An exposed β-strand edge poses a double chemical problem: its backbone needs hydrogen-bond partners in the right register, while the greasy side chains beside it need cover from water. This site, on the WD repeat-containing protein 55 homolog from Neoptera, combines such edges with scattered charges and an N-terminal loop. The binder is an 81-residue miniprotein with three helices and two strands.

Target sequence: MKPFEVKEVHVYNLNGTSLSEKCVCEHLGPVTDCAFSPDGNYLVASDANRKVICYKVPEFEPAHNKEWGFHNARVNCVAWSPNSVQVASGSLDTTIIIWSVLHPAKHTIIKNAHPQSQITRLVWLDDETLVSVGQDCNTKIWDITPIS

Starting binder: QKLSKEDLEAVKKRLQLNKKDGEWELVIAIPPGFSKEEKDYYISLVKEAFEEVIAEIGSKKDAEEAKEIAKLFIEKFKKKQ

A model of the two together, with the target as the first chain:
Amino acid sequence: MKPFEVKEVHVYNLNGTSLSEKCVCEHLGPVTDCAFSPDGNYLVASDANRKVICYKVPEFEPAHNKEWGFHNARVNCVAWSPNSVQVASGSLDTTIIIWSVLHPAKHTIIKNAHPQSQITRLVWLDDETLVSVGQDCNTKIWDITPIS
Amino acid sequence: QKLSKEDLEAVKKRLQLNKKDGEWELVIAIPPGFSKEEKDYYISLVKEAFEEVIAEIGSKKDAEEAKEIAKLFIEKFKKKQ
Repeated sequence: MKPFEVKEVHVYNLNGTSLSEKCVCEHLGPVTDCAFSPDGNYLVASDANRKVICYKVPEFEPAHNKEWGFHNARVNCVAWSPNSVQVASGSLDTTIIIWSVLHPAKHTIIKNAHPQSQITRLVWLDDETLVSVGQDCNTKIWDITPIS
Repeated sequence: QKLSKEDLEAVKKRLQLNKKDGEWELVIAIPPGFSKEEKDYYISLVKEAFEEVIAEIGSKKDAEEAKEIAKLFIEKFKKKQ
């Protein structure tokens, strides 16, 4: 059995002393990573169906009409820039994609960011500096031009 | 049974806590079904994942509040048998 191939993200809210389920966010493939934006206004989730979905807090509805999908394989990880504007996603397809909540129709693709290696972790050092780690244990630093 | 590091990392990546305007939200990916043994293992992973996520909370007050959320979730989840 694969108990961790889960297509649903459950959201709970604490009201006083009671924890209650607020909503369920469904994906077409198993969810691989999720993250609240630093300002708490968004939740982003990645999945094995090559998509990243951005949800608007507190409704947890899609922030726009597009699922962010330009990855060609399972998306492994997501990370928010500190200013809560940009998202980086990393994939089995060896690429990094940069997305923006301010310009959701635009994106930046860093092809072959880790040659022959899937992207396993992403960390922003600041709003314009991203660190990536591949399965091959290589670490790279990227200068990111904000999407405008 | 021993906790797989890979399983723990997967559960941790899909477990998020957010406090906004004085209110807490818990986001967690929950498998659709379990045998008893699988459920006990998952609960052990979630407990450890909560500990690791909470350890990253800088505010002592917020960390104590998050511990109560973890307790409430575990109790609620166990009742779903």

All structures and binding effects described here come from computation, with no experiment behind them.

In the starting model, binder strand 2 pairs with the target's H10, Y12 and L14 through backbone hydrogen bonds, while binder K13 and Q16 bond to the backbone of target C34. Helix 2 lies against target F4, and helix 3 covers target Y12, L14 and L19. Each mutant is built on the current lead and compared with it, beginning with the starting design. Substitutions always refer to the binder.

## Mutant 1: D7Q+K76V

With D7Q+K76V, predicted affinity decreases. Position 7, in helix 1, has no lasting target contact as either residue. In helix 3, K76 rests against target Y12, and the shorter valine loses that contact. Lost reach is a plausible cause, though the two substitutions are not separated.

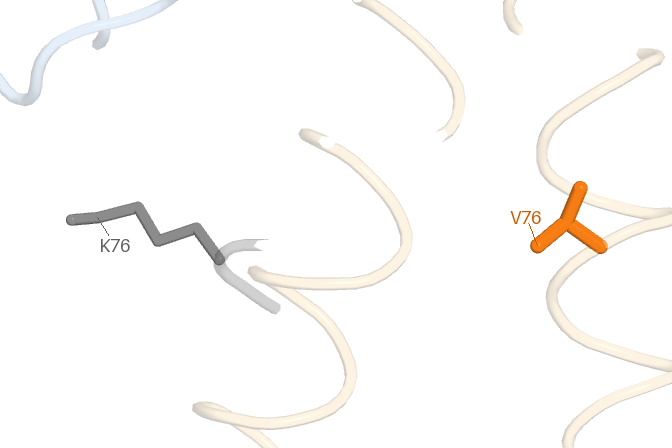
K76V, with the old binder overlaid on the new pose and no target residue near enough to draw; close-ups show old side chains in gray, new ones in orange and target residues in blue. Each close-up shows one of several predicted models, with close polar atoms joined by dashes; the description keeps to bonds found in a majority of the models.

## Mutant 2: L15V

L15V is predicted to be strongly deleterious. L15, in strand 1, only grazes target C34, and valine makes no persistent contact. So small a change at the interface hardly explains the penalty; leucine may instead support the binder's own fold.

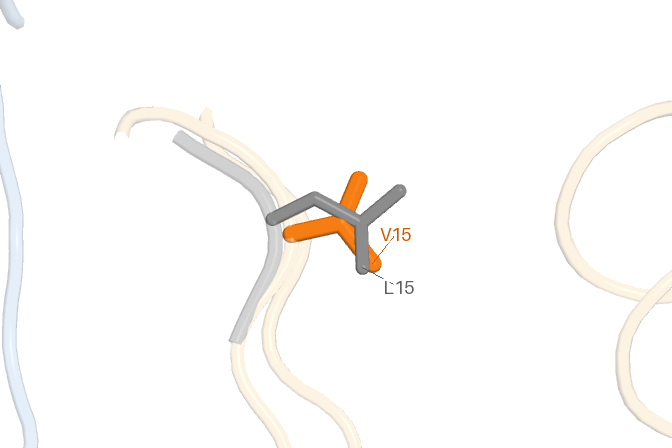
L15V, with no target residue close enough to be shown.

## Mutant 3: E9S+E25W

E9S+E25W is predicted to be neutral. Serine in helix 1 drops a faint contact with target R121. In strand 2, E25 forms a salt bridge with target K22 and touches F60; tryptophan gives up the charge pair but spreads over target V11, Y12, N13, K22, P58 and F60. The added surface may roughly offset the lost bridge. The current lead is unchanged.

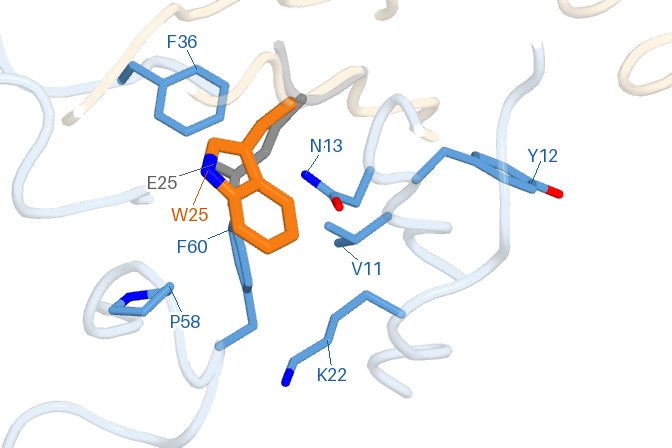
E25W among target V11, Y12, N13, K22, F36, P58 and F60.

## Mutant 4: P31L

The modelled interaction gets stronger with P31L, in the loop after strand 2. Both side chains touch target V6, but leucine adds a backbone hydrogen bond to target P3. Proline has no amide hydrogen to donate, so freeing this backbone position probably accounts for the gain.

The surroundings also shift. Binder Y42 reaches target P3 and binder K76 reaches L19, while binder R14 comes near the like-charged target R74. Binder Q16, W24 and I30 loosen their hold on target A35, L14 and H10, respectively. P31L is carried forward in the current lead.

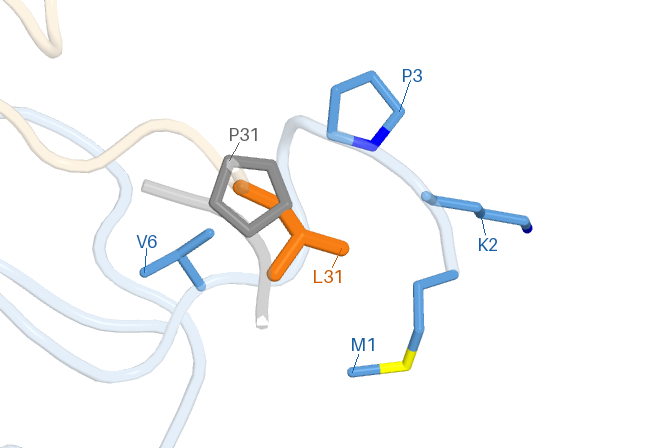
P31L beside target M1, K2, P3 and V6.

## Mutant 5: L26I

L26I is predicted to be very damaging. This strand 2 position keeps its backbone hydrogen bond to target Y12, and elsewhere a few contacts appear while binder Y42 leaves target P3. These shifts do not explain the loss. Branching closer to the backbone may fit poorly in the space leucine fills.

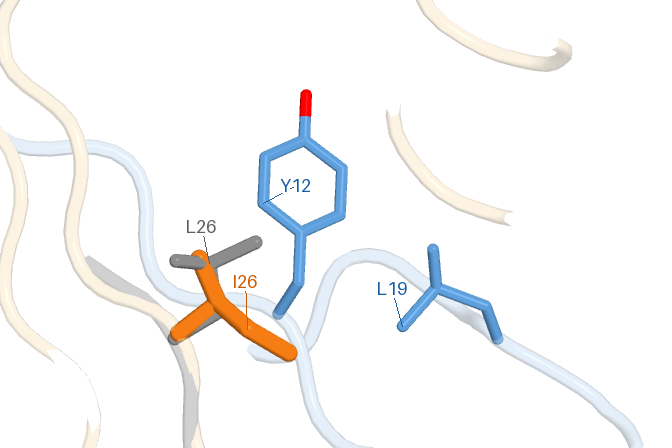
L26I with target Y12 and L19.

## Mutant 6: L26Q+F34Y

Predicted affinity decreases sharply for L26Q+F34Y. In the current lead, L26 pairs with the backbone of target Y12, and the loop residue F34 touches target P3. The mutant cannot be placed reliably, so its contacts are unknown. Both substitutions add polar groups to hydrophobic positions, and either could be responsible.

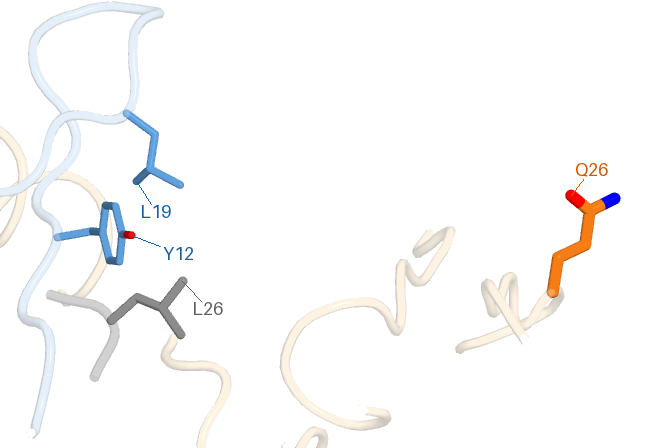
L26Q near target Y12 and L19, with the mutant overlaid on the earlier design's pose.

## Mutant 7: L72Y

L72Y is predicted to be highly harmful. L72, in helix 3, makes a leucine-to-leucine contact with target L19, and with tyrosine the model finds no dependable binding arrangement. A rigid ring tipped with a hydroxyl may be too large or too polar for this spot.

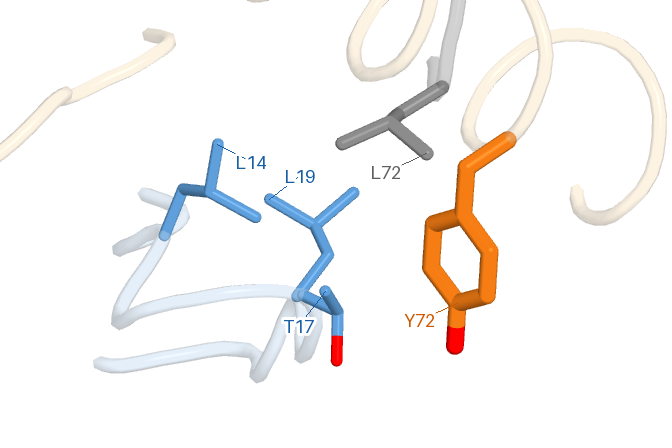
L72Y alongside target L14, T17 and L19.

## Mutant 8: L26F

With L26F, the modelled interaction gets much weaker. The backbone bond to target Y12 survives and the new ring also leans on that tyrosine, but binder K76 loses contact with target L19. The ring may nudge helix 3 aside. Together with L26I, this suggests that position 26 needs leucine's shape as well as its hydrophobicity.

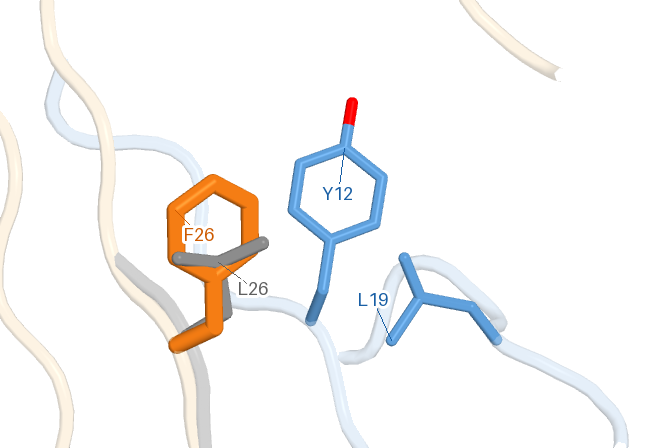
L26F next to target Y12 and L19.

## Mutant 9: R14E+A29E

R14E+A29E is predicted to be severely deleterious, and the binder's placement becomes uncertain. R14, in helix 1, touches target F4 and T32 and hydrogen-bonds to the V31 backbone. The loop residue A29 nestles against target V9 and V31. Glutamate at 14 could relieve repulsion from target R74, but it cannot donate arginine's side-chain hydrogen bonds, and glutamate at 29 would put a charge between valines. Either cost might dominate.

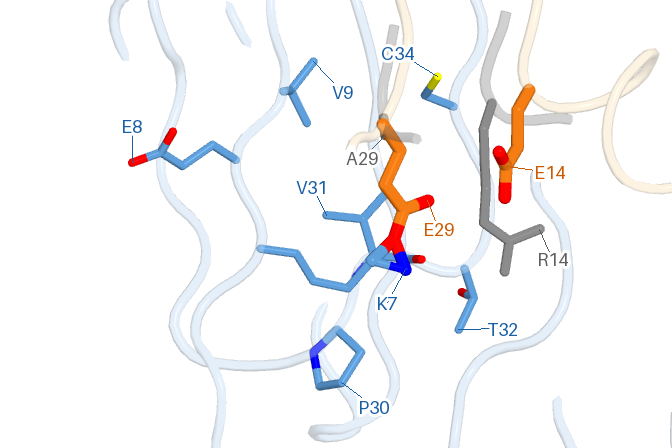
A29E and R14E with target K7, E8, V9, P30, V31, T32 and C34.

## Mutant 10: D7F+W24L

For D7F+W24L, predicted affinity decreases greatly, and no trustworthy complex emerges. In the current lead, D7 touches target F4, while W24 in strand 2 only brushes target Y12, N13 and L14. Those light contacts do not account for the result, though the large indole might help hold the binder's strands in shape.

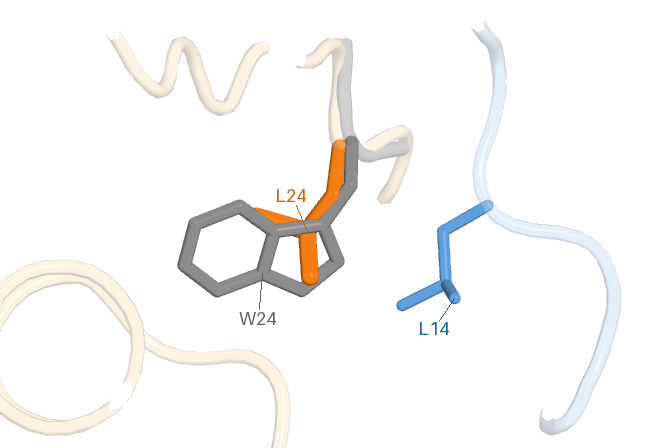
W24L near target L14.

## Mutant 11: K20R+W24I

K20R+W24I is predicted to be strongly damaging, again leaving the binding geometry unresolved. K20, in strand 1, hydrogen-bonds to target N41, which arginine could in principle also do. Suspicion therefore falls more on exchanging the tryptophan for a smaller, branched side chain, although that substitution is not isolated.

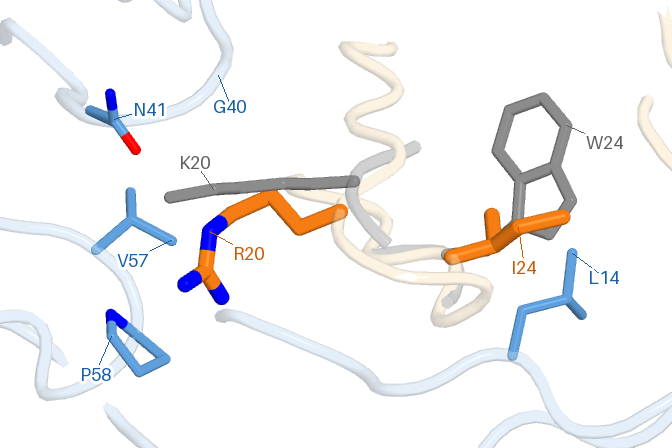
K20R and W24I with target L14, G40, N41, V57 and P58.

## Mutant 12: D7A+W24N

The modelled interaction gets far weaker with D7A+W24N, and the binder has no reliable position on the target. Alanine shortens the side chain that meets target F4, and asparagine makes position 24 small and polar. Every W24 replacement so far has this outcome, which points to a structural role for tryptophan, but each comes with a second substitution.

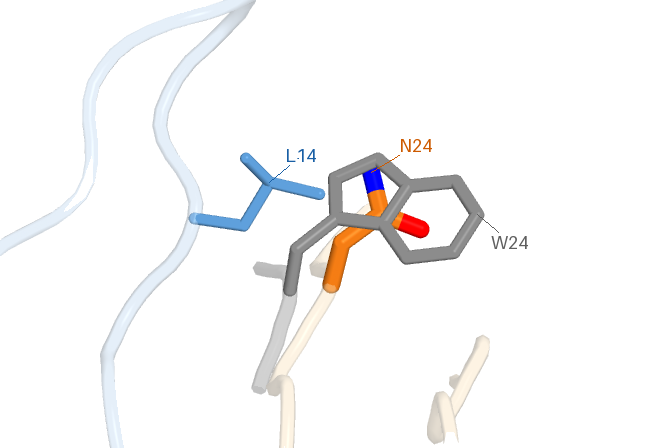
W24N beside target L14.

## Mutant 13: Y42W+K76Q

Y42W+K76Q is predicted to be beneficial. In helix 2, tryptophan touches target P3 more lightly than tyrosine does. In helix 3, glutamine preserves lysine's contact with target L19 and its hydrogen bond to that residue's backbone, which suggests that reach and a donor group matter more here than charge.

The new contacts lie elsewhere: binder D7 meets target P3, binder R14 meets E5, and binder L31 forms a backbone bond with F4. The target's N-terminal loop may be better seated, but neither substitution can be credited alone. Both join P31L in the current lead.

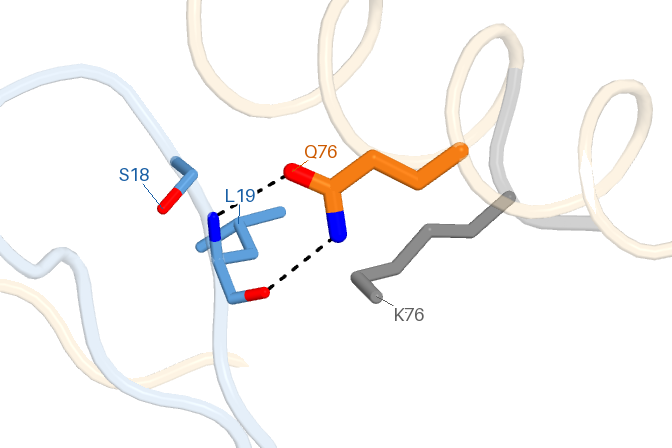
K76Q with target S18 and L19.

## Mutant 14: D7L+R14I

With D7L+R14I, predicted affinity decreases steeply. Leucine keeps position 7 against target P3. Isoleucine at 14 touches target V6, V31, T32 and D33 and removes the like-charge pairing with R74, but gives up arginine's salt bridge to E5 and hydrogen bond to the V31 backbone. Binder V27 and A29 also slip off target V9. Hydrophobic contact seems a poor replacement for these polar links, though D7L may contribute.

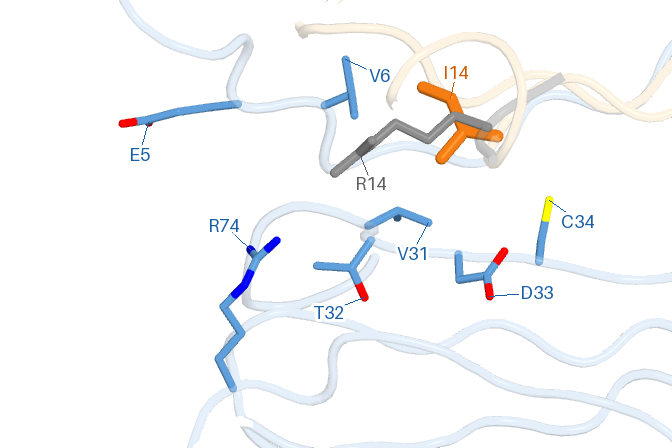
R14I among target E5, V6, V31, T32, D33, C34 and R74.

## Mutant 15: Q16N+L26F

Q16N+L26F is predicted to be very harmful. Asparagine in strand 1 retains glutamine's contacts with target C34 and F36 and adds a hydrogen bond to the C34 backbone. F26 keeps its strand pairing and touches target Y12 and L19. However, binder R14 loses its bridge to target E5, and binder D7 leaves P3. L26F alone carries a large predicted penalty in mutant 8, making it the likelier cause.

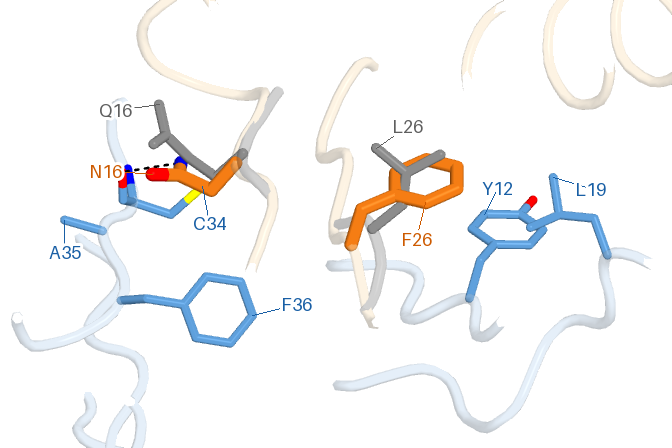
L26F and Q16N with target Y12, L19, C34, A35 and F36.

## Mutant 16: I30P

I30P makes the modelled interaction much weaker. I30, in the loop after strand 2, covers target P3 and F4, whereas proline reaches only P3. Binder A10 and R14 pick up F4, but R14 loses its salt bridge to target E5. Proline's constrained backbone probably reshapes the loop that seats the target's N-terminus.

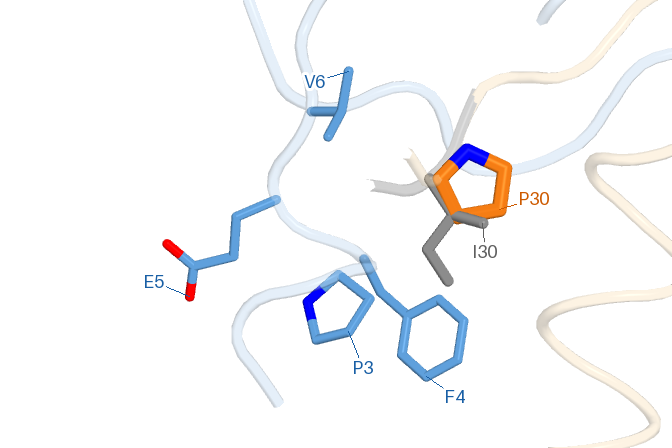
I30P beside target P3, F4, E5 and V6.

## Mutant 17: E25L+A29L

E25L+A29L is predicted to be markedly deleterious. L25 trades the salt bridge with target K22 for contacts with N13 and F36, while keeping F60. L29 retains target V9 and V31 and adds C34 and a backbone bond to V6. Meanwhile, binder V27 leaves target V9, and binder N18 loses its hydrogen bond to G40. Since mutant 3 drops the same bridge with little predicted effect, crowding at 29 is a reasonable but unproven explanation.

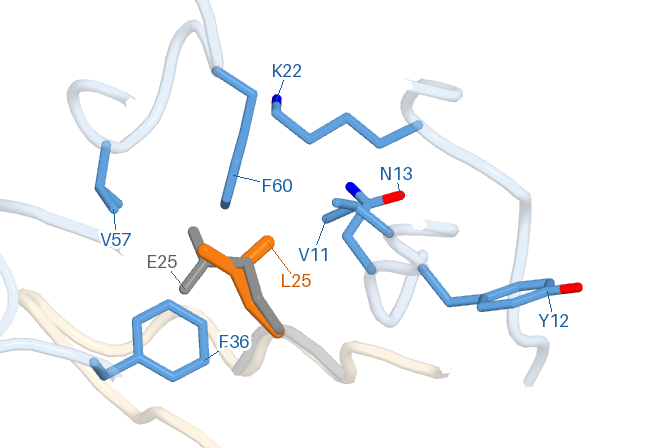
E25L among target V11, Y12, N13, K22, F36, V57 and F60.

## Mutant 18: N18V+K20L

Predicted affinity decreases substantially with N18V+K20L. Both new strand 1 side chains touch target F36, but neither can hydrogen-bond, so the links from N18 to the target G40 backbone and from K20 to target N41 disappear. The bridge between binder R14 and target E5 goes too. The target loop beside F36 appears to prefer polar partners.

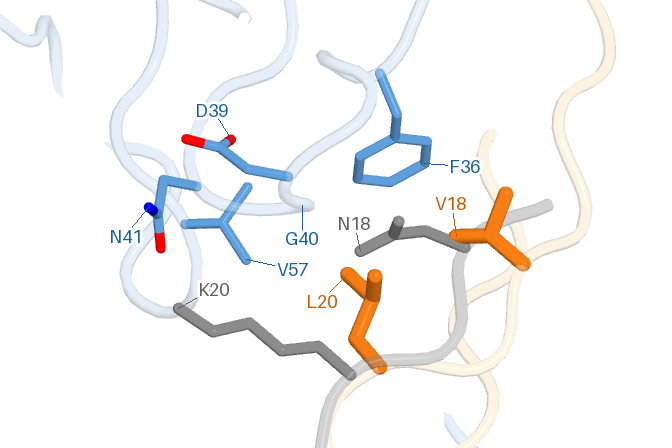
K20L and N18V with target F36, D39, G40, N41 and V57.

## Mutant 19: L17K+Y41H

L17K+Y41H is predicted to be highly damaging, with no credible bound arrangement. L17, in strand 1, only skims target F36, and Y41, in helix 2, rests on target M1. Lysine may disrupt the binder's hydrophobic packing, or the smaller histidine may cover methionine poorly; the pair does not distinguish these.

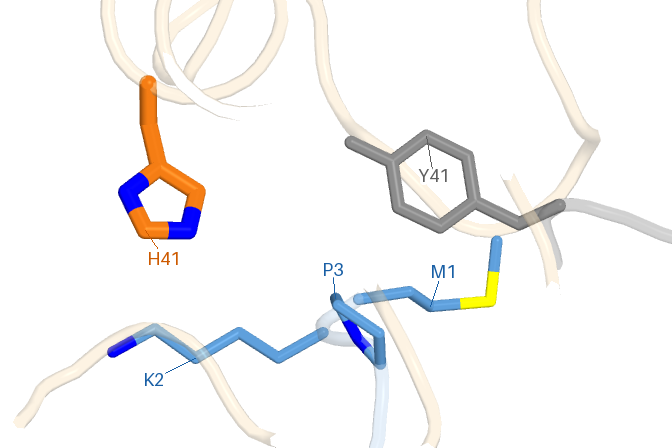
Y41H near target M1, K2 and P3, with the mutant overlaid on the earlier design's pose.

## What the predictions favor

The best design is mutant 13, carrying P31L+Y42W+K76Q. Its predicted affinity is far higher than the starting design's, and its interface is modelled with confidence.

Final binder: QKLSKEDLEAVKKRLQLNKKDGEWELVIAILPGFSKEEKDYWISLVKEAFEEVIAEIGSKKDAEEAKEIAKLFIEQFKKKQ

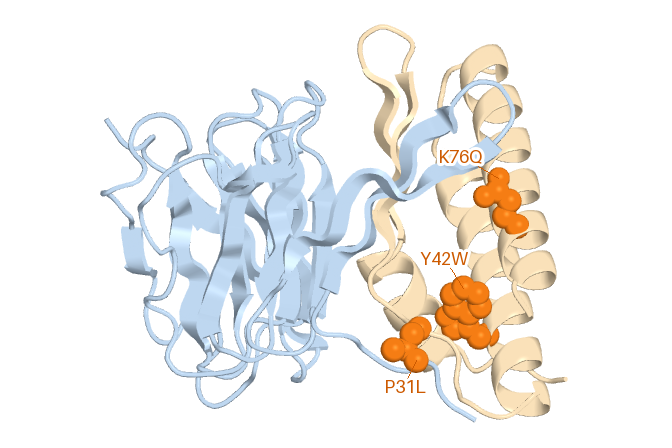
The whole final complex, with the target in pale blue, the binder in pale orange and side chains that differ from the start as orange spheres.

The predictions favor a binder strand paired through L26 and I28 with target Y12 and H10, with V27 against target V9, V11, F36 and L43. The following loop does best with a small residue at 29, isoleucine at 30 and a backbone free to hydrogen-bond at 31. Helix 3 covers target L19 and Y12 with I69, L72 and F73, while position 76 appears to suit a long hydrogen-bond donor such as glutamine.

Around these hydrophobic patches, the models favor polar side chains: binder K13 for the target N76 backbone, R14 for E5 and the V31 backbone, N18 for G40 and K20 for N41. Position 25, facing target K22 and F60, seems to accept either glutamate or tryptophan.

The predictions argue against proline at 30 or 31, tyrosine at 72, and trading those polar links for extra hydrophobic contact. They also favor keeping binder L15, L26 and, less certainly, W24, whose side chains contact the target only lightly but may hold the binder in the shape this site requires.